A minibinder against ribulose-phosphate 3-epimerase, change by change

Target, ribulose-phosphate 3-epimerase from Anaerococcus: MVELAPSILSCDFSKLQEDLDATKDTGLKMIHIDVMDGLFVPNISFAFKIIKDIRDKNDYFFDTHLMIVDPIRYIDRFVEAGCDRLTIHYEASDSPLEAIKKIKACGIEAGISLKPKTACEKILPLLAYVDAVLVMSVEPGFGGQSFMEESLDKVKFLRKYIDENKLSCKIEIDGGIKTENVRKVIAAGCDEIVSGSDIFAKEDIRGQIEKYYQIFNEDSH
Starting binder, 65 residues: MSGRERELEAELEVLYARLRRLHRELAAARAESPGKTPIMDRLREEIRATIRQVRAVKDQLEALR

The two are predicted to dock like this:
């Protein structure tokens, strides 16, 4: 079953809890949390305080995307804040495997991501150690970008590699996803779909989430 | 490595094993019931308490080194 992960970065932070409440009772199981440090990407978002403040207000799986340099420094703090998955970037650490192992040692899920220009081959040796690979279909750190069609080739390549090697790693995608383009992302082999403004900028947040799940269920076997 | 360091490292390993157990239990509880449950709330509090203990042990180790 394909799952949706609405990115709370696209919420109106003056009424964050109201936006989150609008997602309830839709079948939604996870939210996506984008952490940016201004060094790995030229933007600063939010981290520990906001995550902690919303953690006990829902039962969602917190799918946390760390766009930060040297993320190993902060693993324990993200676990304390209530994150269920920590996805690090390949480009953000001298030793991505060491960071992955420390995340897993805490008992939560680990993920690996790569920037659009980083070749998938660089992360293939890591896929046996992570629970998810996150494909970026936009350059990380900027909002309002359009979906990069070439990311579908990465998804297809990863899908084939994961299946042929009997790996359990899920394929997640983030950037420019809308109801109008999500069918081809699913067809390429994605398991988890991140969408931000296409959900939270809508007047009817609940209705938009339900529309995604209607699309996901069309191909359910 | 001193005897005290060895004790703290062993305690750290016990705490990480507990963290892994608690997260497995949390994942199972989430899969069995939709929505927030008292069991999930209790497990999250135990996780927070355990990770605070991990931090305290790490601080003691750093002070010895």
């Amino acid at each position: 079953m394909v799952e949706l992960a609405p990115s709370i970065l696209s919420c109106d932070f003056s009424k964050l809890q109201e936006d989150l409440d609008a997602t309830k009772d839709t079948g939604l199981k996870m939210i996506h949390i984008d952490v940016m440090d201004g060094l790995f990407v030229p933007n600063i978002s939010f981290a520990f305080k906001i995550i902690k403040d919303i953690r006990d207000k829902n039962d969602y799986f917190f799918d946390t995307h760390l766009m930060i340099v040297d993320p190993i420094r902060y693993i324990d703090r993200f676990v304390e804040a209530g994150c269920d998955r920590l996805t690090i970037h390949y480009e953000a650490s001298d030793s991505p495997l060491e960071a992955i192992k420390k995340i897993k040692a805490c008992g939560i899920e680990a993920g690996i991501s790569l920037k659009p220009k980083t070749a998938c081959e660089k992360i293939l040796p890591l896929l046996a150690y992570v629970d998810a690979v996150l494909v970026m279909s936009v350059e990380p750190g900027f909002g309002g970008q359009s979906f990069m069609e070439e990311s579908l080739d990465k998804v297809k390549f990863l899908r084939k590699y994961i299946d042929e090697n009997k790996l359990s790693c899920k394929i997640e995608i983030d950037g420019g996803i809308k109801t109008e383009n999500v069918r081809k992302v699913i067809a390429a082999g994605c398991d988890e779909i991140v969408s931000g403004s296409d959900i939270f900028a809508k007047e009817d947040i609940r209705g938009q989430i339900e529309k995604y799940y209607q699309i996901f269920n069309e191909d359910s076997h | 490595m001193s005897g005290r360091e060895r004790e703290l490292e062993a305690e750290l390993e016990v705490l990480y094993a507990r963290l892994r157990r608690l997260h497995r239990e949390l994942a199972a509880a989430r899969a069995e019931s939709p929505g927030k449950t008292p069991i999930m709330d209790r497990l999250r509090e135990e996780i927070r308490a355990t990770i605070r203990q991990v931090r305290a042990v790490k601080d003691q180790l750093e002070a010895l080194r």

The structures are computer models, and each verdict on binding was calculated from those models, not measured in a laboratory.

1. The first mutant carried Y16F/H23R/R48Q/I51F, set against the starting design as the incumbent. It was predicted to bind far more weakly, and the incumbent stayed. In the incumbent, the side chain of binder H23 on helix 1 hydrogen-bonded to the backbone of target C106, Y16 packed on C106, and on helix 2 R48 paired with target D56 while I51 lay against D76 and E80. The model of the mutant settled on no dependable placement. Glutamine at 48 carries no charge to offer D56, which may have contributed, but four changes together cannot be told apart.

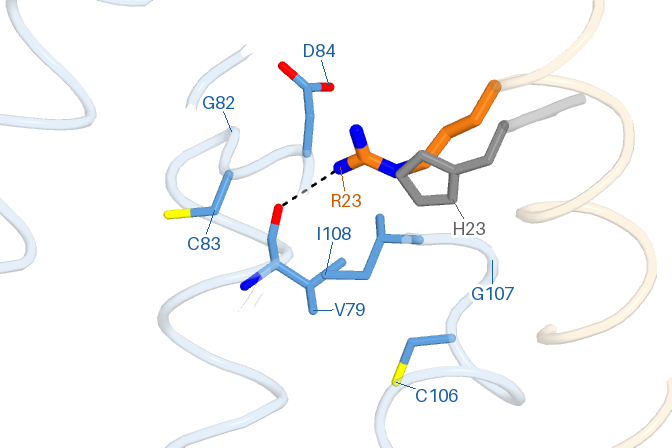
Close-up of H23R, with the old side chain in gray, the new one in orange and target residues, including C106, G107 and I108, in blue. Here and below, any dashes link polar atoms that lie close in one sampled model; the text counts only contacts that most of the models share.

2. L19I swapped one greasy helix 1 side chain for its branched isomer. The mutant was a poorer predicted binder, so L19 was kept. Both leucine and isoleucine packed on target C106, and binder Y16 even gained a hydrogen bond to target D76. The listed contacts therefore do not explain the loss.

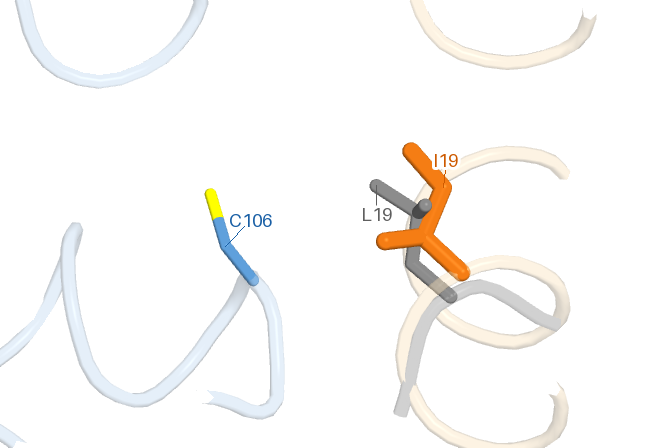
Close-up of L19I beside target C106.

3. The next mutant combined K36A/R44K/I51V/K58I. The modelled interface deteriorated badly, and the incumbent held. Binder K36, in the loop between the helices, had covered target D56 through D59 and hydrogen-bonded to the backbone of D56. On helix 2, R44 had bridged to target D84 and K58 to target D76. No reliable pose replaced these contacts. Isoleucine at 58 cannot form a salt bridge, a plausible part of the cost, though the changes were never separated here.

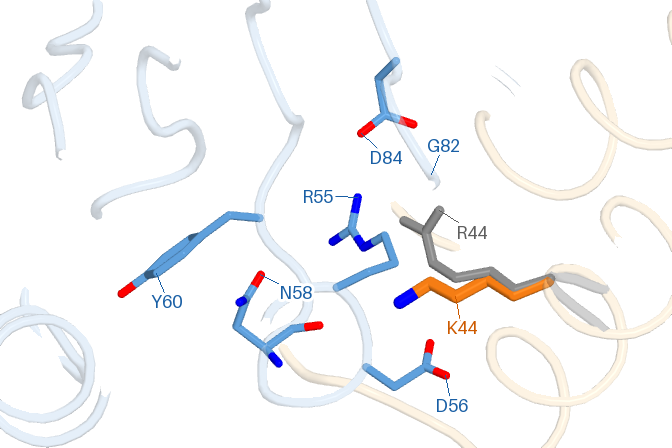
Close-up of R44K, the mutant laid onto the earlier design's pose, near target R55, D56 and D84.

4. M40H altered a position near the start of helix 2. It was predicted to impair binding and was not carried forward. M40 had packed on target D59, whereas H40 made no lasting contact with the target. Binder R30 gained a hydrogen bond to the backbone of target Y60, evidently not enough to compensate. The lost packing at D59 probably mattered.

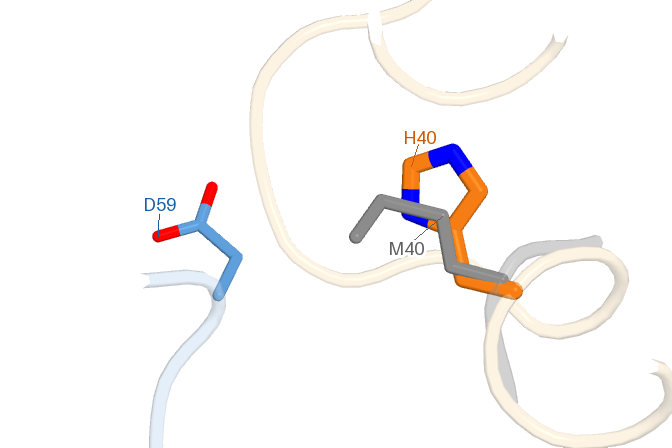
Close-up of M40H beside target D59.

5. R55D reversed the charge of a helix 2 side chain. The mutant was predicted to bind far more weakly, leaving the incumbent in place. Binder R55 had formed a salt bridge with target E80, and with aspartate there the model found no trustworthy arrangement. The likely reason is simple: an acid facing an acid repels where the arginine attracted.

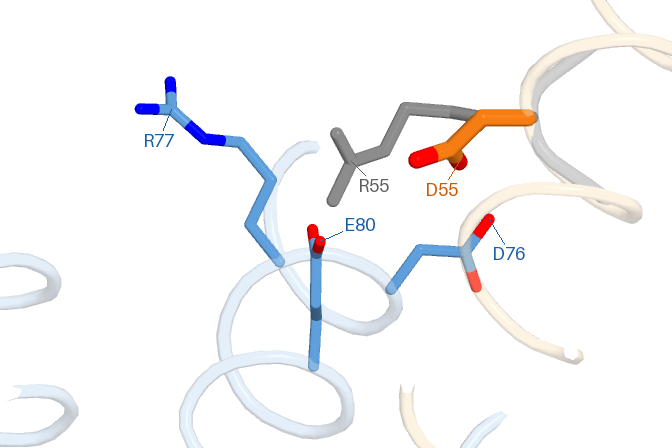
Close-up of R55D, the mutant laid onto the earlier design's pose, near target D76, R77 and E80.

6. H23R was tried alone, on helix 1. Predicted binding was again impaired severely, and H23 stayed. The histidine side chain had hydrogen-bonded to the backbone of target C106 and packed on G107 and I108; with arginine, the binder had no well-defined position. Arginine is longer and carries a full positive charge, so it may not suit the space the histidine filled. This single change was enough for a large loss, although that does not clear the other changes in the first mutant.

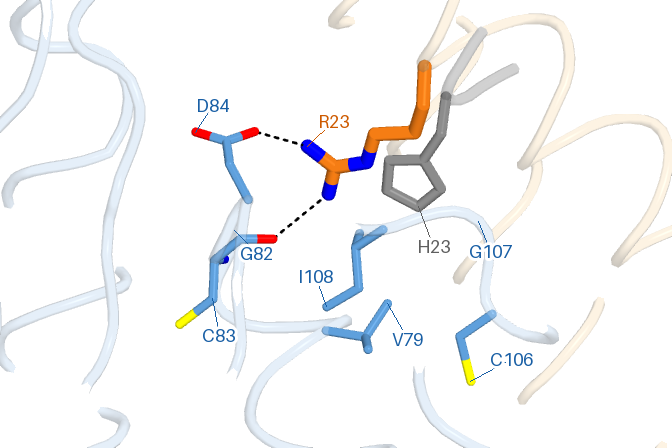
Close-up of H23R near target V79, C106, G107 and I108.

7. H23F put an aromatic, nonpolar ring at the same position. This mutant was a poorer predicted binder, though the drop was smaller than with arginine, and the incumbent remained. F23 still packed on target G107 and I108 and added V79, but the hydrogen bond to the C106 backbone was gone, and binder I51 lost its packing on D76. Phenylalanine's side chain cannot hydrogen-bond in that way, which probably outweighed the extra packing.

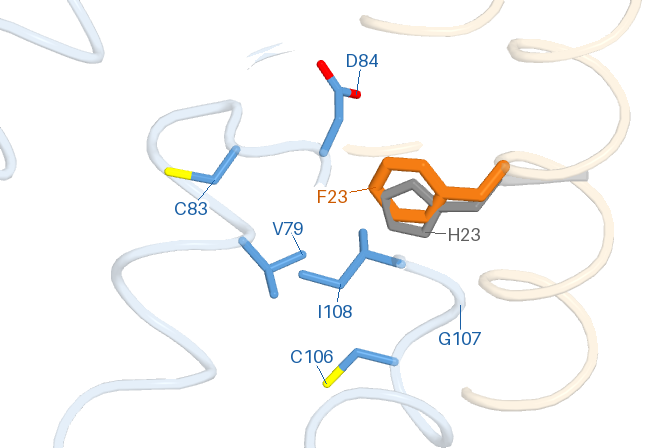
Close-up of H23F near target V79, C106, G107 and I108.

8. K36Y/R48N/R52Q/V54A spanned the loop and helix 2. The modelled interface deteriorated greatly, and the mutant was dropped. Binder R48 had paired with target D56 and R52 with target E80, K36 had lain along D56 to D59, and V54 had only grazed D76. The mutant's placement was left unresolved. Losing two positive charges opposite acidic residues is a reasonable suspect, but the group does not show which change did the harm.

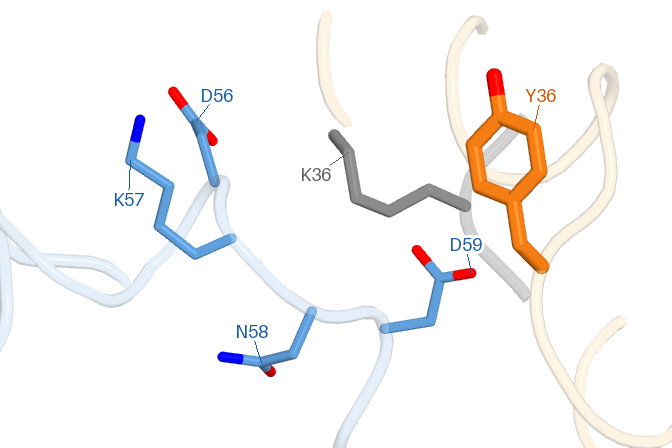
Close-up of K36Y near target D56, K57, N58 and D59.

9. M40K returned to the start of helix 2. The mutant was predicted to bind more tightly and became the new incumbent. K40 kept the packing on target D59 and added a salt bridge to it. Nearby, binder R30 also gained a salt bridge with D59 and a hydrogen bond to the backbone of Y60. A positive charge beside an aspartate is the likely benefit, and neither methionine nor histidine had supplied such a bridge.

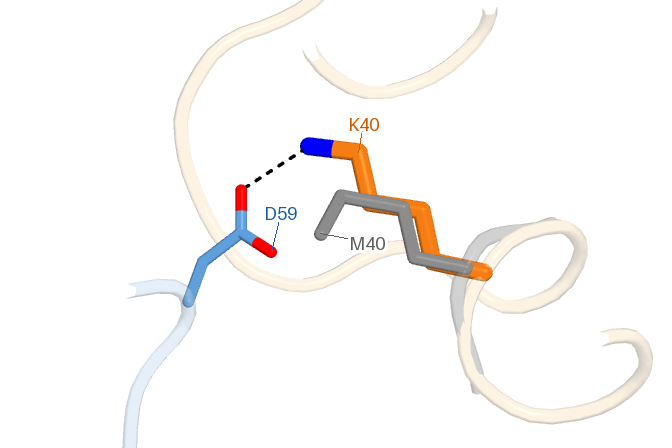
Close-up of M40K beside target D59.

10. H23I/R30H/R44Q/R52N was built on the K40 design. It was a far poorer predicted binder, and the incumbent survived. Binder R30, on helix 1, had bridged to target D59 and D84; R44 had bridged to D84 and R52 to E80; and H23 had held the C106 backbone. None of this could be placed with confidence in the mutant. Glutamine and asparagine are uncharged, so weaker attraction to the target's acids is a fair inference, with the blame still shared among four changes.

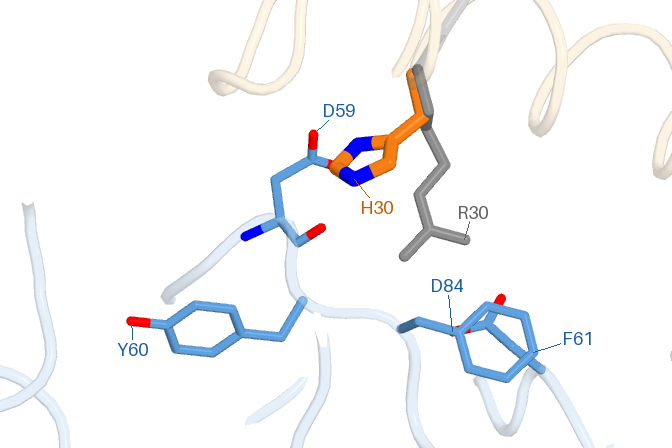
Close-up of R30H, the mutant laid onto the earlier design's pose, near target D59, Y60, F61 and D84.

11. R55N replaced the helix 2 arginine with a shorter, neutral side chain. Predicted binding was impaired, and R55 was retained. The arginine had packed on target D76 and bridged to E80, despite lying close to the like-charged target R77. N55 merely brushed D76 and E80, and binder I51 lost its packing on D76. Asparagine is probably too short, and lacks the charge, to do the arginine's work.

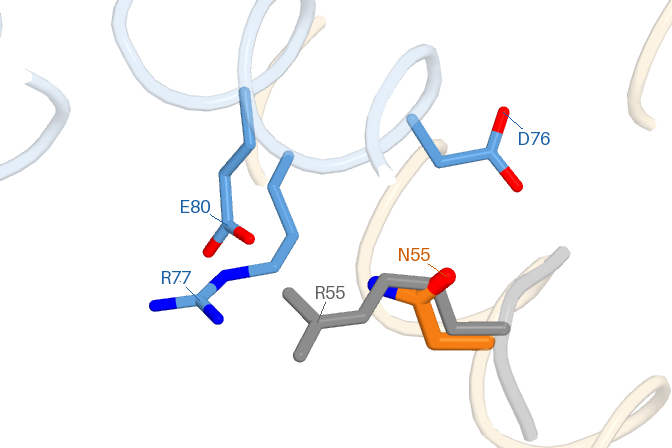
Close-up of R55N near target D76, R77 and E80.

12. K58E reversed a charge further along helix 2. The mutant was predicted to bind about as well as the incumbent, which was kept. K58 had bridged to target D76; E58 sat near that same acid but formed a salt bridge with target K102 instead. Elsewhere, binder R44 lost its bridge to D84 and R55 its packing on D76. The new bridge may have offset what was lost.

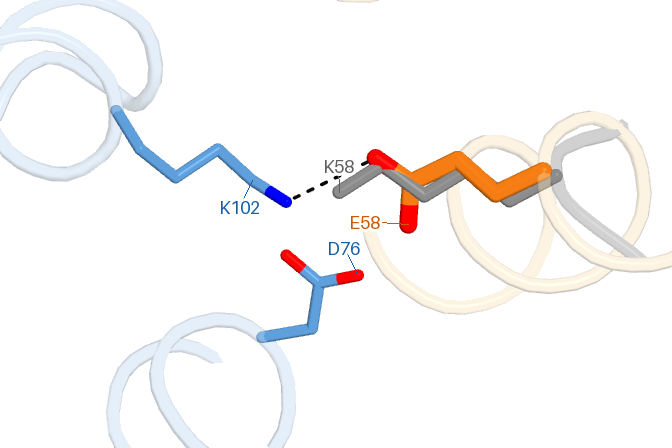
Close-up of K58E near target D76 and K102.

13. E11R/Y16F/L19S/K36V touched helix 1 and the loop. The modelled interface improved, and this mutant became the incumbent. F16 packed on target C106, which Y16 had only skimmed. S19 exchanged leucine's packing for a side-chain hydrogen bond to the C106 backbone. V36 kept only the packing on N58, giving up K36's hydrogen bond to the D56 backbone, and R44 lost its bridge to D84. Residue 11 had no steady target contact before or after. Serine's polarity may have helped at 19, but no single change can claim the gain.

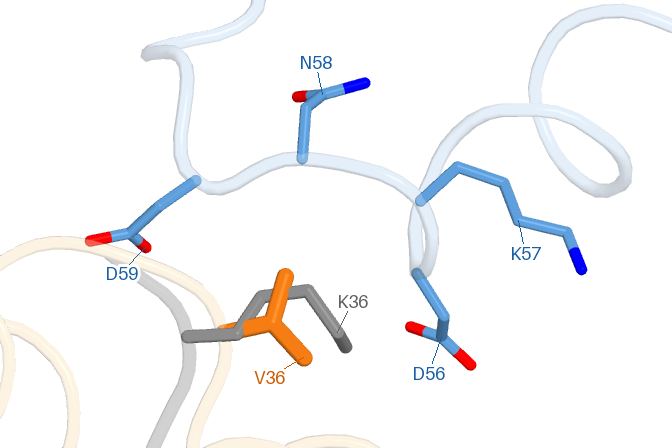
Close-up of K36V near target D56, K57, N58 and D59.

14. R30L/V36P/R48S/R55Y was made from that design. It was predicted to bind much more weakly, so the incumbent stood. Binder R30 had bridged to target D59 and D84, R48 to D56, and R55 to E80, while V36 packed on N58. The mutant's model gave no firm interface. Three positive charges facing acids were removed at once, a likely cause, though proline in the loop may also have played a part.

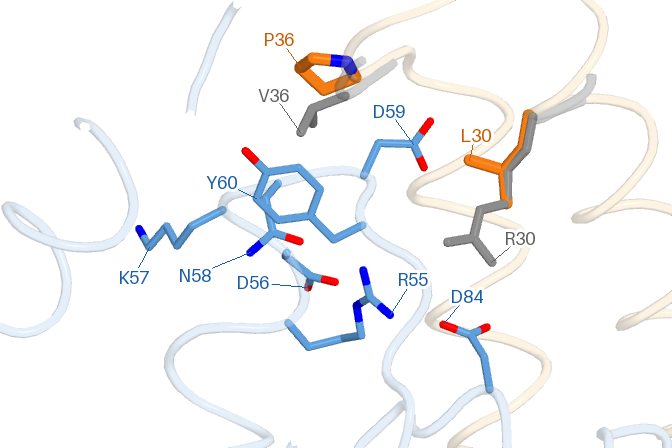
Close-up of R30L and V36P, the mutant laid onto the earlier design's pose, near target D56, N58, D59 and D84.

15. R20L/G35K/I51T/K58H was the last mutant. Predicted binding was strongly impaired, and it was not adopted. Binder R20, on helix 1, had hydrogen-bonded through its side chain to the backbone of target A105; G35, in the loop, had used its own backbone to bond with D59; I51 had packed on D76, V79 and E80; and K58 had bridged to D76. The mutant held no dependable pose. Leucine cannot replace R20's hydrogen bond, one possible reason among four changes.

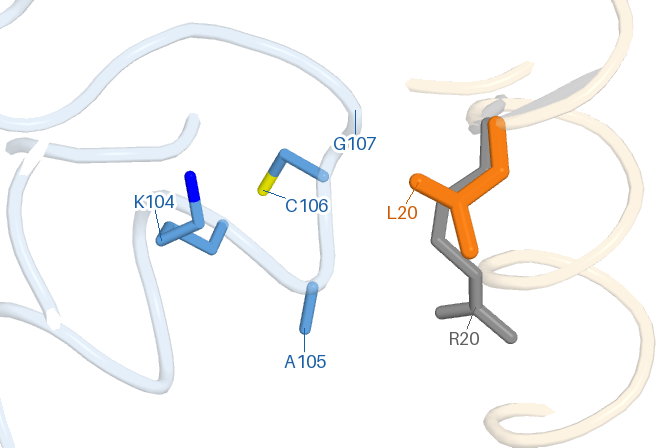
Close-up of R20L, the mutant laid onto the earlier design's pose, near target K104, A105, C106 and G107.

The best design overall was the mutant from paragraph 13, which carries E11R, Y16F, L19S, K36V and M40K and is predicted to bind far more tightly than the starting design: MSGRERELEARLEVLFARSRRLHRELAAARAESPGVTPIKDRLREEIRATIRQVRAVKDQLEALR

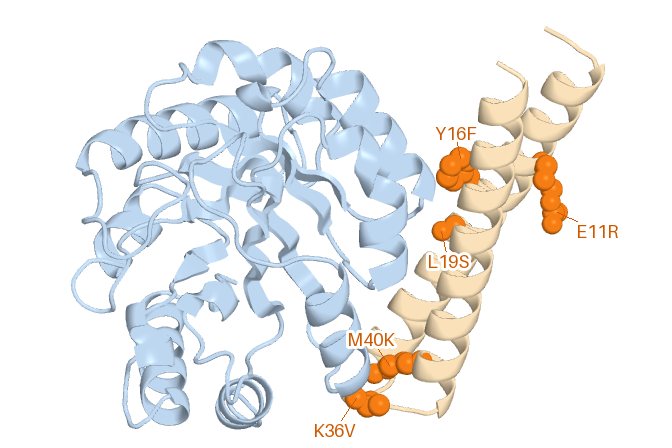
The whole final complex, target in pale blue and binder in pale orange, with the side chains that differ from the start shown as orange spheres.

What this target wants from a binder, as far as the predictions favor, is positive charge along its acidic patches and a close polar fit around C106. The clearest evidence comes from single changes. Position 40 favors lysine beside target D59, over methionine and especially histidine. Position 55 favors a long, positive arginine near E80; asparagine was worse and aspartate much worse. Position 23 favors histidine, which both packs and hydrogen-bonds; phenylalanine gave up the bond, and arginine fared far worse.

Other lessons are less certain. Arginines at 30, 44, 48 and 52 face acidic residues in the models, and every mutant that replaced any of them did far worse, but always in company with other changes. R20, G35 and I51 are likewise best kept, on the same shared evidence. Position 19 accepted serine and position 36 accepted valine within an improved group, so neither is proven helpful alone; isoleucine at 19 was worse. Position 58 tolerated either charge, thanks perhaps to D76 and K102 both being within reach. The main things to avoid are an acid at 55, arginine at 23, and stripping several positive charges from helix 2 at once.